Client: A tryptophan stands out on one of this target's helices, amid lysine and arginines. The target is a DUF6362 domain-containing protein from Pelagibius: MIAHEPGPRCGRESSKAEFRTKLTIQHGYKLAEEAGRDQPSLKDAIWELLMEAADTLKRLPNRERGWLTATSRAHWPEVVRDFDTGGSRSRVVRLRRAPASAEAIDRMDEVLQWLVHAGGAKPQRDVGVLFGLACGLKVMSLKQRYGCGRRTVYDIRDRSLLRLCKWLSGDVGKRRY

My starting antibody Fv is: VH: EVQLVESGGGLVKPGGSLKLSCTASGFTFSSYGMSWVRQTPEKRLEWVAFIGFVLGNQYYPDTVKGRFTISRDNAENTLYLQMSSLKSEDTAIYYCARFGPWTFDYWGLGTTLTVSS VL: DIQMTQSPSSLSASLGGRVTITCKASQDIYEELAWYQHKPGKGPRLLIHYAVNLHPGIPSRFSGSGSGRDYSFSISNLEPEDVATYYCLQDYSGYSFGAGTKLELK

Structure prediction before any mutation:
């Protein structure tokens, strides 16, 4: 005898998740405006969010890397581990690098989960190139690691960003970024 | 286990209106983009409308823009297509489709709209 | 708008045989192409996504290839259940379907 545990997922929970994602995207637009974009696109907003997530990942304390990031990593694409270097404990001595806020960590966790939707025909390459560029890796290093074939690193990034845009908003727009 | 069931099709005169529905089950409806795609009598498939799940943005091809409105009710797991100013060219089987991780991955069986005098 | 030119419009082949269907896009679509099987009275069935990836649960006798503007879809070891109309879809920019290929067995 196995009891059926829960009722159906209520629209209330879905509404909270949709609201959090809208706030995250709004923050991406603000970051893009601060970066000098006049009237930034969704693609611009997502790119800035990825760069923020990469920076936040570098700032995580070692304890949170071991516990929180392991739990969160269960929901991130495996390729993200290529960019989680474990961080040096001596990074704390750089007074200009404040710890990431709780809000930035929450945004990072959400944005890194989106990356599962960025991949196309070669998802490990696509996500690795996209997030590697957000982490500041050099183009040549990414080409050597992932083998880009006839596509440039920037073509792969731009297509991966557009896949995220399509997943998040359904943007089938006439404008290209 | 994913199921999409369209309803509301029928016979309509040119210039008329009709609202289609698609009831979803077997997945978290509010976490997926949804679309209407139609098959013409000539057996061509044509995209008709798309609605996102995060921003709720609506997208249409020029052939139906201004005449058709896609909407969703996440509490009822239902997708809608409100059609107005119907033309004979709108005669088709209308499919509800879920936009999955890669592309449209699940489709309903369709509901038939006939626009005729 | 991206136009998809699908060939042939129909074909006939023997049980156990192999067929190939092509789609050509009016511009580079960066492998954002899917293949569908459609039978009367049913919804389209996703077979291949991203030009080359077999969708979960689809038999390996279905395959896709191509890049840029030129894409191909093949069925090997044809079975009676493969009688259907096949469509490509680009979803790189908007959504455009090929005109379809009706497959019949001889």

Consultant: Heavy-chain F53 and Y32 rest against that tryptophan, W167, while light-chain carboxylates pair with R150, R151, R159, R163 and K166. Numbering is sequential along each chain, and residues without a chain label are the target's. All structures and binding effects here are computed estimates awaiting experimental confirmation.

Client: Heavy-chain G52 grazes S169, and light-chain Y95 lies against V172. How do heavy-chain G52A and light-chain Y95W change affinity?

Consultant: They are predicted to lower it. The mutant has no reliable pose, so contacts cannot explain why. The starting design remains the baseline.

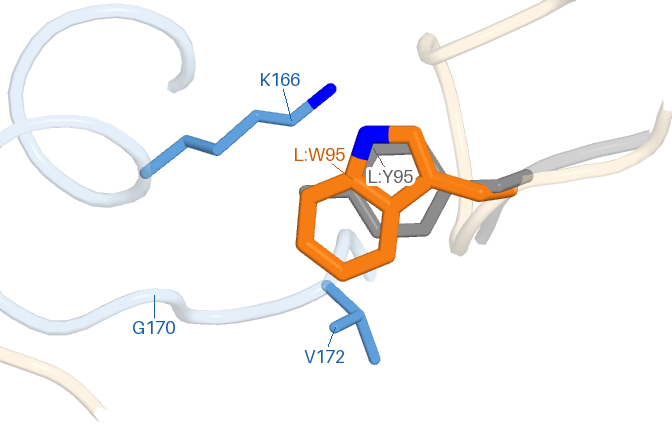
Light-chain Y95W near K166, G170 and V172, with the old side chain gray, the new one orange and target residues blue. Here and below, any dashes link polar atoms that lie close in one sampled model; the text counts only contacts that most of the models share.

Client: Light-chain Y30 lies against R151 and R159, and light-chain S93 brushes G173. What do light-chain Y30R and S93D do to affinity?

Consultant: They lower predicted affinity sharply, leaving the pose uncertain. An arginine among arginines may be repelled, though either swap could be responsible.

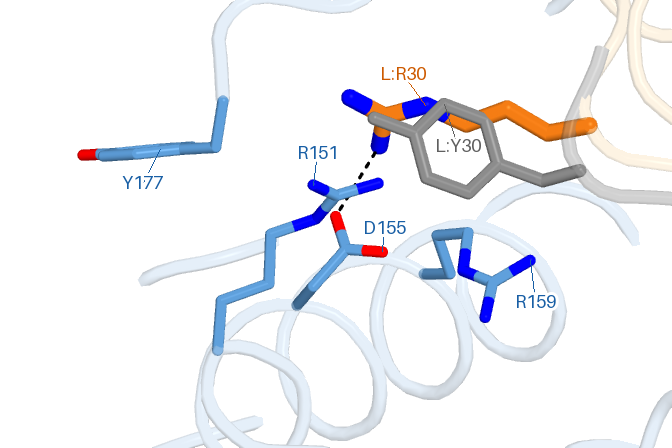
Light-chain Y30R near R151, D155, R159 and Y177.

Client: Light-chain E32 forms salt bridges with R159 and R163, near that same tyrosine. Do light-chain Y30D and E32F improve complementarity?

Consultant: No, modelled binding worsens greatly, with no dependable pose. The added aspartate apparently cannot make up for removing both the tyrosine ring and a well-placed glutamate.

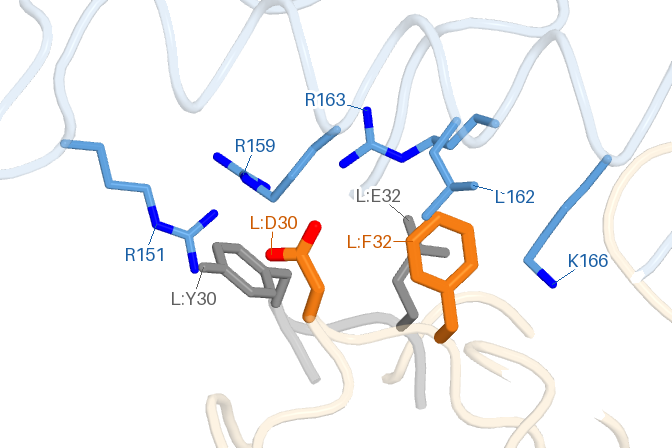
Light-chain Y30D and E32F near R151, R159, R163 and K166.

Client: Heavy-chain P101 barely reaches H117, and light-chain Y50 contacts G120, A121 and R163. Are heavy-chain P101Q and light-chain Y50D enhancing, neutral or detrimental?

Consultant: Enhancing, by prediction, so this mutant becomes the baseline. The glutamine hydrogen-bonds to the V116 backbone, and its own backbone bonds to H117. The aspartate keeps G120 and A121 but loses R163. Heavy-chain V54 gains K22 and light-chain V52 gains A121, while heavy-chain Y32 leaves W167 and heavy-chain N74 loses its bond to E18. New hydrogen bonds and extra negative charge near a basic surface could both help.

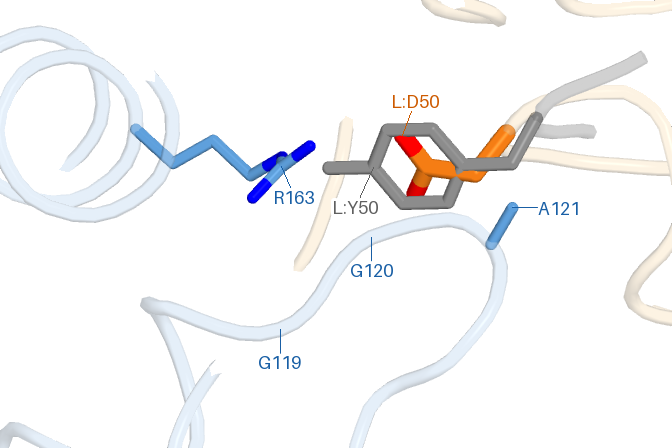
Light-chain Y50D near G119, G120, A121 and R163.

Client: Heavy-chain S30 skims S14 and E18, and heavy-chain G52 skims S169. Should I expect heavy-chain S30T and G52S to boost binding?

Consultant: No, expect a steep decline, with no convincing pose. Both add bulk close to the target, but crowding is only a guess.

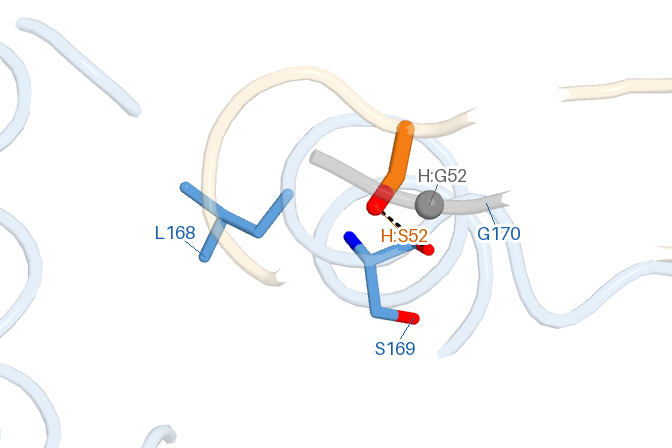
Heavy-chain G52S near L168, S169 and G170.

Client: Heavy-chain F99 sits against K166 and W167, and light-chain G94 just reaches V172. How would you describe the impact of heavy-chain F99L and light-chain G94L?

Consultant: Strongly negative in the predictions, which settle on no pose. Leucine may be a poor substitute for a flat ring against lysine and tryptophan, although the second swap clouds that reading.

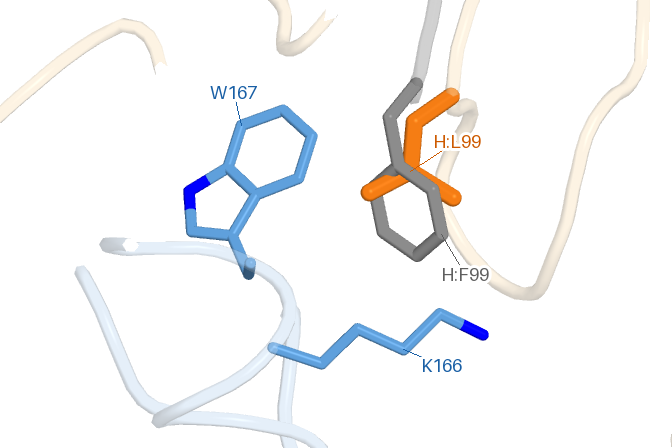
Heavy-chain F99L near K166 and W167.

Client: Light-chain D50 contacts G120 and A121, and light-chain V52 contacts A121. How do light-chain D50Y and V52I change affinity?

Consultant: They probably lower it a great deal, and the modelled pose is unreliable. Restoring tyrosine removes a negative charge and, together with isoleucine, may overfill the space beside this loop.

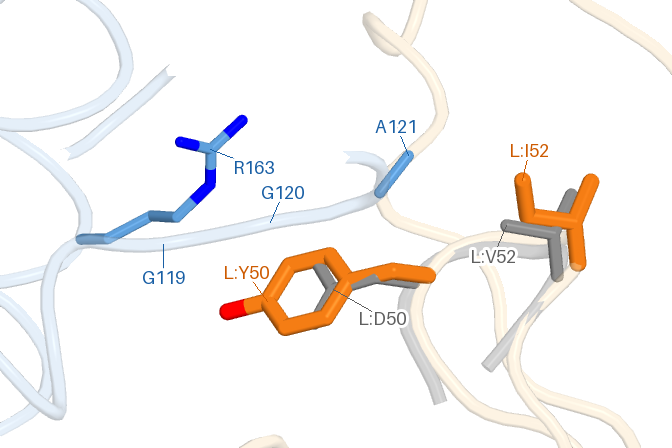
Light-chain D50Y and V52I near G120, A121 and R163.

Client: Heavy-chain W102 grazes V116 and G119, and light-chain Y95 rests on V172. What do heavy-chain W102H and light-chain Y95W do to affinity?

Consultant: They raise predicted affinity, and both enter the baseline. The histidine still only grazes its neighbours, while the tryptophan reaches K166 as well as V172. Light-chain E31 gains A121, and light-chain E32 loses a salt bridge to K166. The broader ring may cover the lysine better, but it also appeared in an earlier, poorer mutant, so context seems to matter.

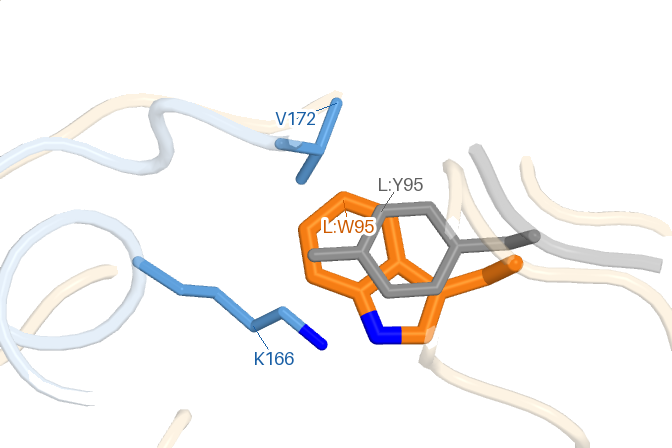
Light-chain Y95W near K166 and V172.

Client: Heavy-chain V54 touches T21, K22 and I25, and light-chain W95 touches K166 and V172. Do heavy-chain V54I and light-chain W95Y improve complementarity?

Consultant: No, predicted binding is about unchanged, so the baseline stays. Isoleucine contacts E18 and T21 instead, and tyrosine keeps only V172. Unless the swaps offset each other, the tryptophan's lysine contact is not essential.

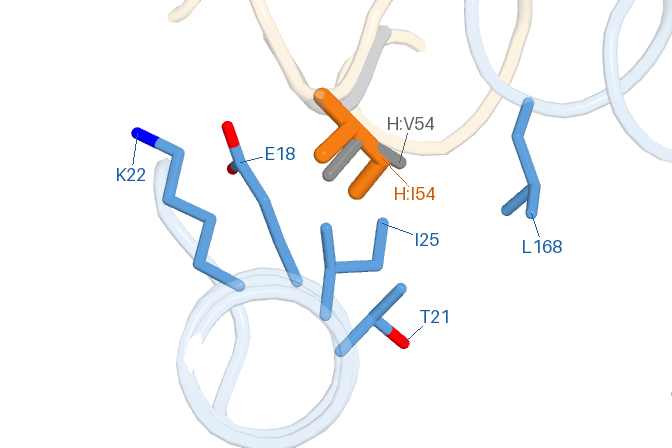
Heavy-chain V54I near E18, T21, K22, I25 and L168.

Client: Heavy-chain F53 covers W167 and L168, and heavy-chain F99 covers K166 and W167. How would you classify heavy-chain F53L with F99A?

Consultant: Severely detrimental, as computed, with no trustworthy pose. Both rings flanking W167 are gone, which suggests that aromatic packing here anchors the interface, without separating their contributions.

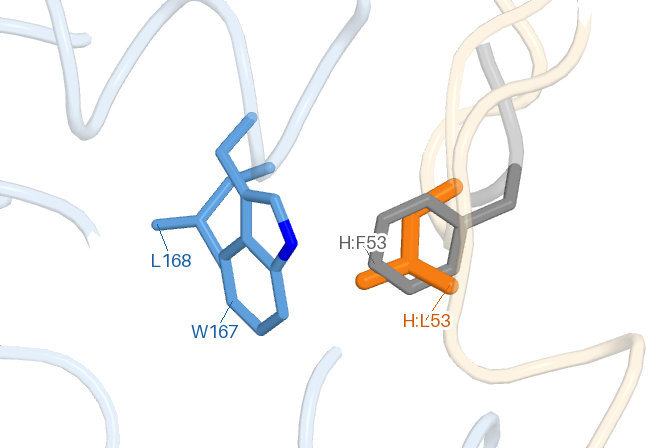
Heavy-chain F53L near W167 and L168.

Client: Heavy-chain S31 barely meets S14, and light-chain G94 barely meets V172. Should I expect heavy-chain S31V and light-chain G94H to boost binding?

Consultant: Yes, a boost is predicted, and both join the baseline. Valine nestles against A17 and E18, while histidine rests on V172 and hydrogen-bonds to the G170 backbone. Heavy-chain S30 also gains a bond to the S14 backbone. Two marginal positions now make substantial contacts, which plausibly explains the gain.

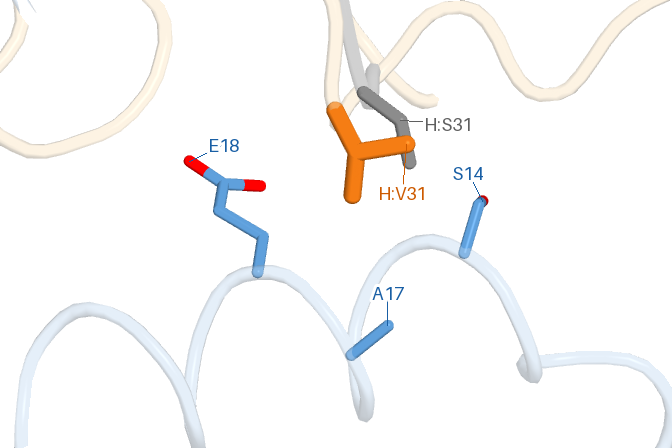
Heavy-chain S31V near S14, A17 and E18.

Client: Heavy-chain G52 brushes L168 and S169, while heavy-chain Q101 contacts V116 and bonds to H117 through its backbone. What is the impact of heavy-chain G52L and Q101W?

Consultant: Very negative, the predictions say, and the pose shifts. Leucine presses on L168 and S169, while tryptophan contacts H4 and E5 instead. Heavy-chain H102 gains H117 and R163, but heavy-chain S30, V31 and V54 lose contacts with S14, A17 and K22. The added bulk probably pushes the binder out of position.

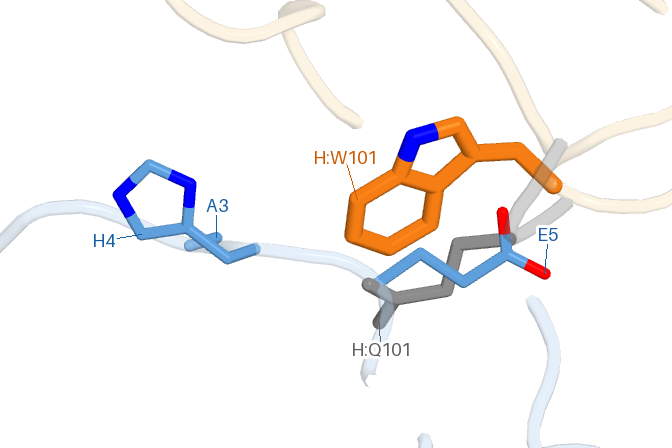
Heavy-chain Q101W near A3, H4 and E5, with the old binder laid onto the new pose.

Client: Heavy-chain G52 again only brushes L168 and S169, and light-chain V52 rests on A121. How do heavy-chain G52A and light-chain V52I change affinity?

Consultant: They probably leave it unchanged in modelled terms, and the baseline stands. Alanine meets S169, and isoleucine keeps A121. Small gains, including a heavy-chain Y59 bond to the S169 backbone, seem to balance lost contacts from heavy-chain V54 and light-chain E31. Since isoleucine is tolerated here, light-chain D50Y becomes the likelier cause of that earlier steep drop.

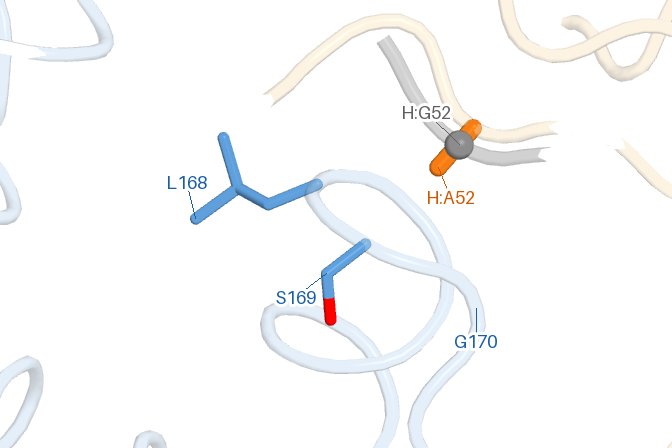
Heavy-chain G52A near L168, S169 and G170.

Client: Heavy-chain L55 has no steady contact, close to that glycine. What do heavy-chain G52A and L55N do to affinity?

Consultant: Nothing meaningful; predicted affinity holds steady, and neither is kept. Alanine again meets S169, which asparagine only skims. Heavy-chain Y59 gains S169 while heavy-chain V54 loses K22, apparently an even trade.

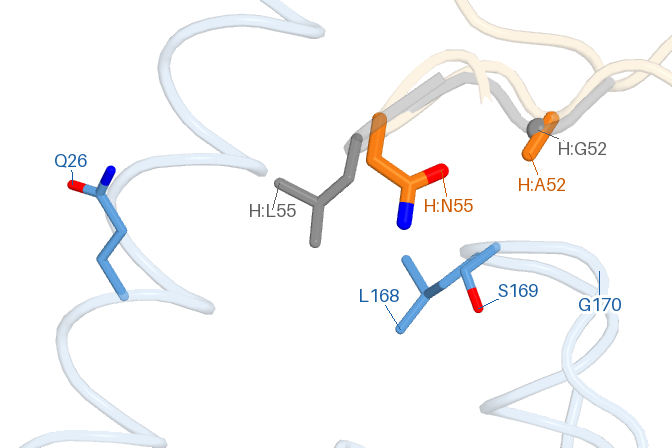
Heavy-chain G52A and L55N near Q26, L168, S169 and G170.

Client: Heavy-chain Y32 also lacks a steady contact now. Does heavy-chain Y32S, paired with heavy-chain G52A, improve complementarity?

Consultant: No, computed binding stays about level, so the baseline holds. Serine makes no lasting contact either, and alanine and heavy-chain Y59 again engage S169. This ring seems dispensable now that it no longer meets W167.

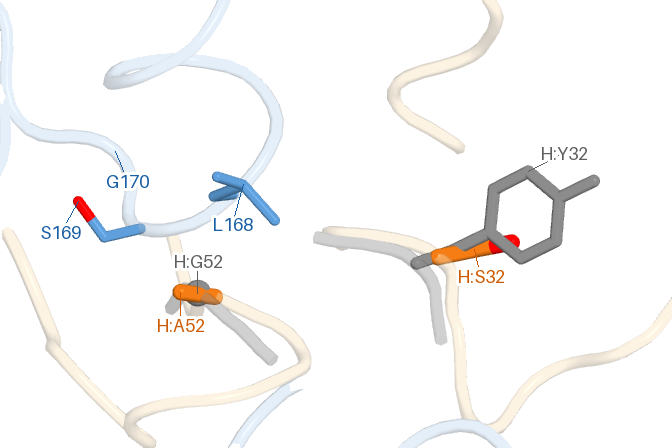
Heavy-chain G52A and Y32S, with L168, S169 and G170.

Client: Heavy-chain G100 grazes H117 and W167, and light-chain Y92 lies against R159. How would you classify heavy-chain G100R with light-chain Y92R?

Consultant: Detrimental, according to the predictions. The heavy-chain arginine barely reaches I2, and the light-chain arginine puts positive charge beside R159. Heavy-chain H102 and light-chain H94 gain contacts, but heavy-chain S30, V31 and Q101 lose some. Repulsion probably contributes.

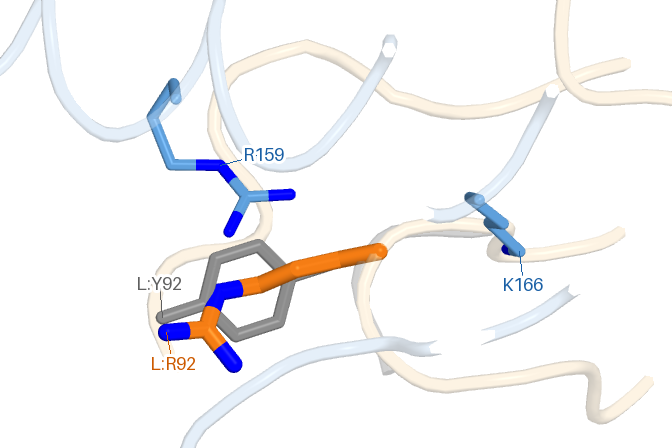
Light-chain Y92R near R159 and K166.

Client: Heavy-chain Q58 has no steady contact, and light-chain V52 rests on A121. Should I expect heavy-chain Q58K and light-chain V52I to boost binding?

Consultant: No, expect no change. Lysine makes no steady contact, and isoleucine keeps A121. Light-chain Y30 gains D155 while light-chain E31 loses A121. Positive charge seems tolerable away from the target.

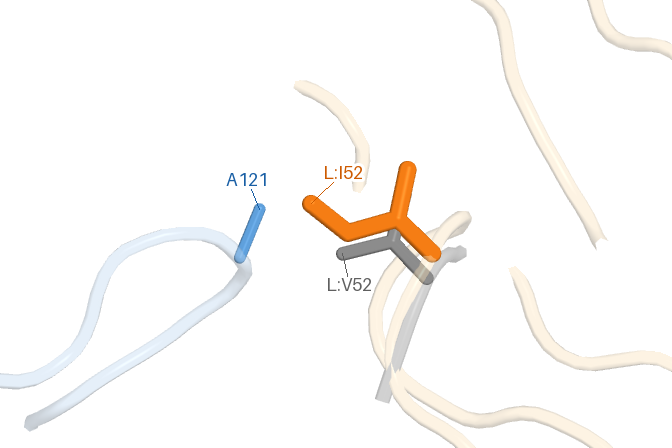
Light-chain V52I near A121.

Client: Which design comes out best overall?

Consultant: The baseline carrying heavy-chain S31V, P101Q and W102H with light-chain Y50D, G94H and Y95W. It has a confident modelled interface and is predicted to bind far better than the start: VH: EVQLVESGGGLVKPGGSLKLSCTASGFTFSVYGMSWVRQTPEKRLEWVAFIGFVLGNQYYPDTVKGRFTISRDNAENTLYLQMSSLKSEDTAIYYCARFGQHTFDYWGLGTTLTVSS VL: DIQMTQSPSSLSASLGGRVTITCKASQDIYEELAWYQHKPGKGPRLLIHDAVNLHPGIPSRFSGSGSGRDYSFSISNLEPEDVATYYCLQDYSHWSFGAGTKLELK

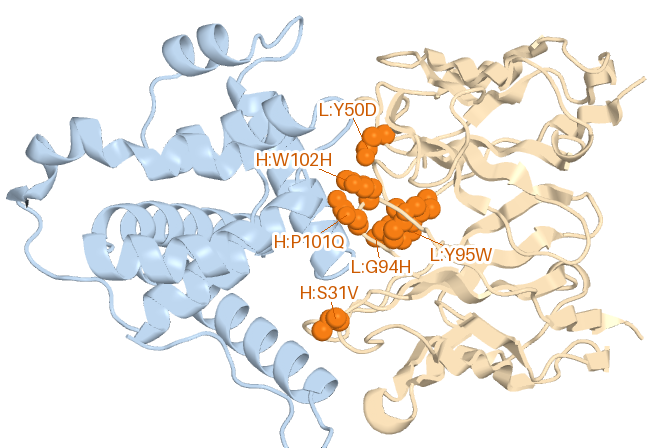
The final complex, with the target pale blue, the binder pale orange and side chains that differ from the start as orange spheres.

Client: So what does this target want from a binder?

Consultant: The predictions favor aromatic rings around W167 and K166, chiefly heavy-chain F53 and F99, with tryptophan or tyrosine at light-chain 95. The arginine patch suits carboxylates at light-chain 28, 31 and 32, interspersed with tyrosines at light-chain 30 and 92. Aspartate is preferred to tyrosine at light-chain 50.

Around the edges, they favor compact hydrophobic residues at heavy-chain 31 and 54 against the helix spanning A17 to I25, and hydrogen-bonding residues at heavy-chain 101 and light-chain 94, where glutamine meets H117 and histidine meets G170. Because swaps came in pairs, individual credit remains an inference.

They argue against positive charge facing the arginines, removing the rings around W167, anything larger than alanine at heavy-chain 52, and a bulky ring at heavy-chain 101.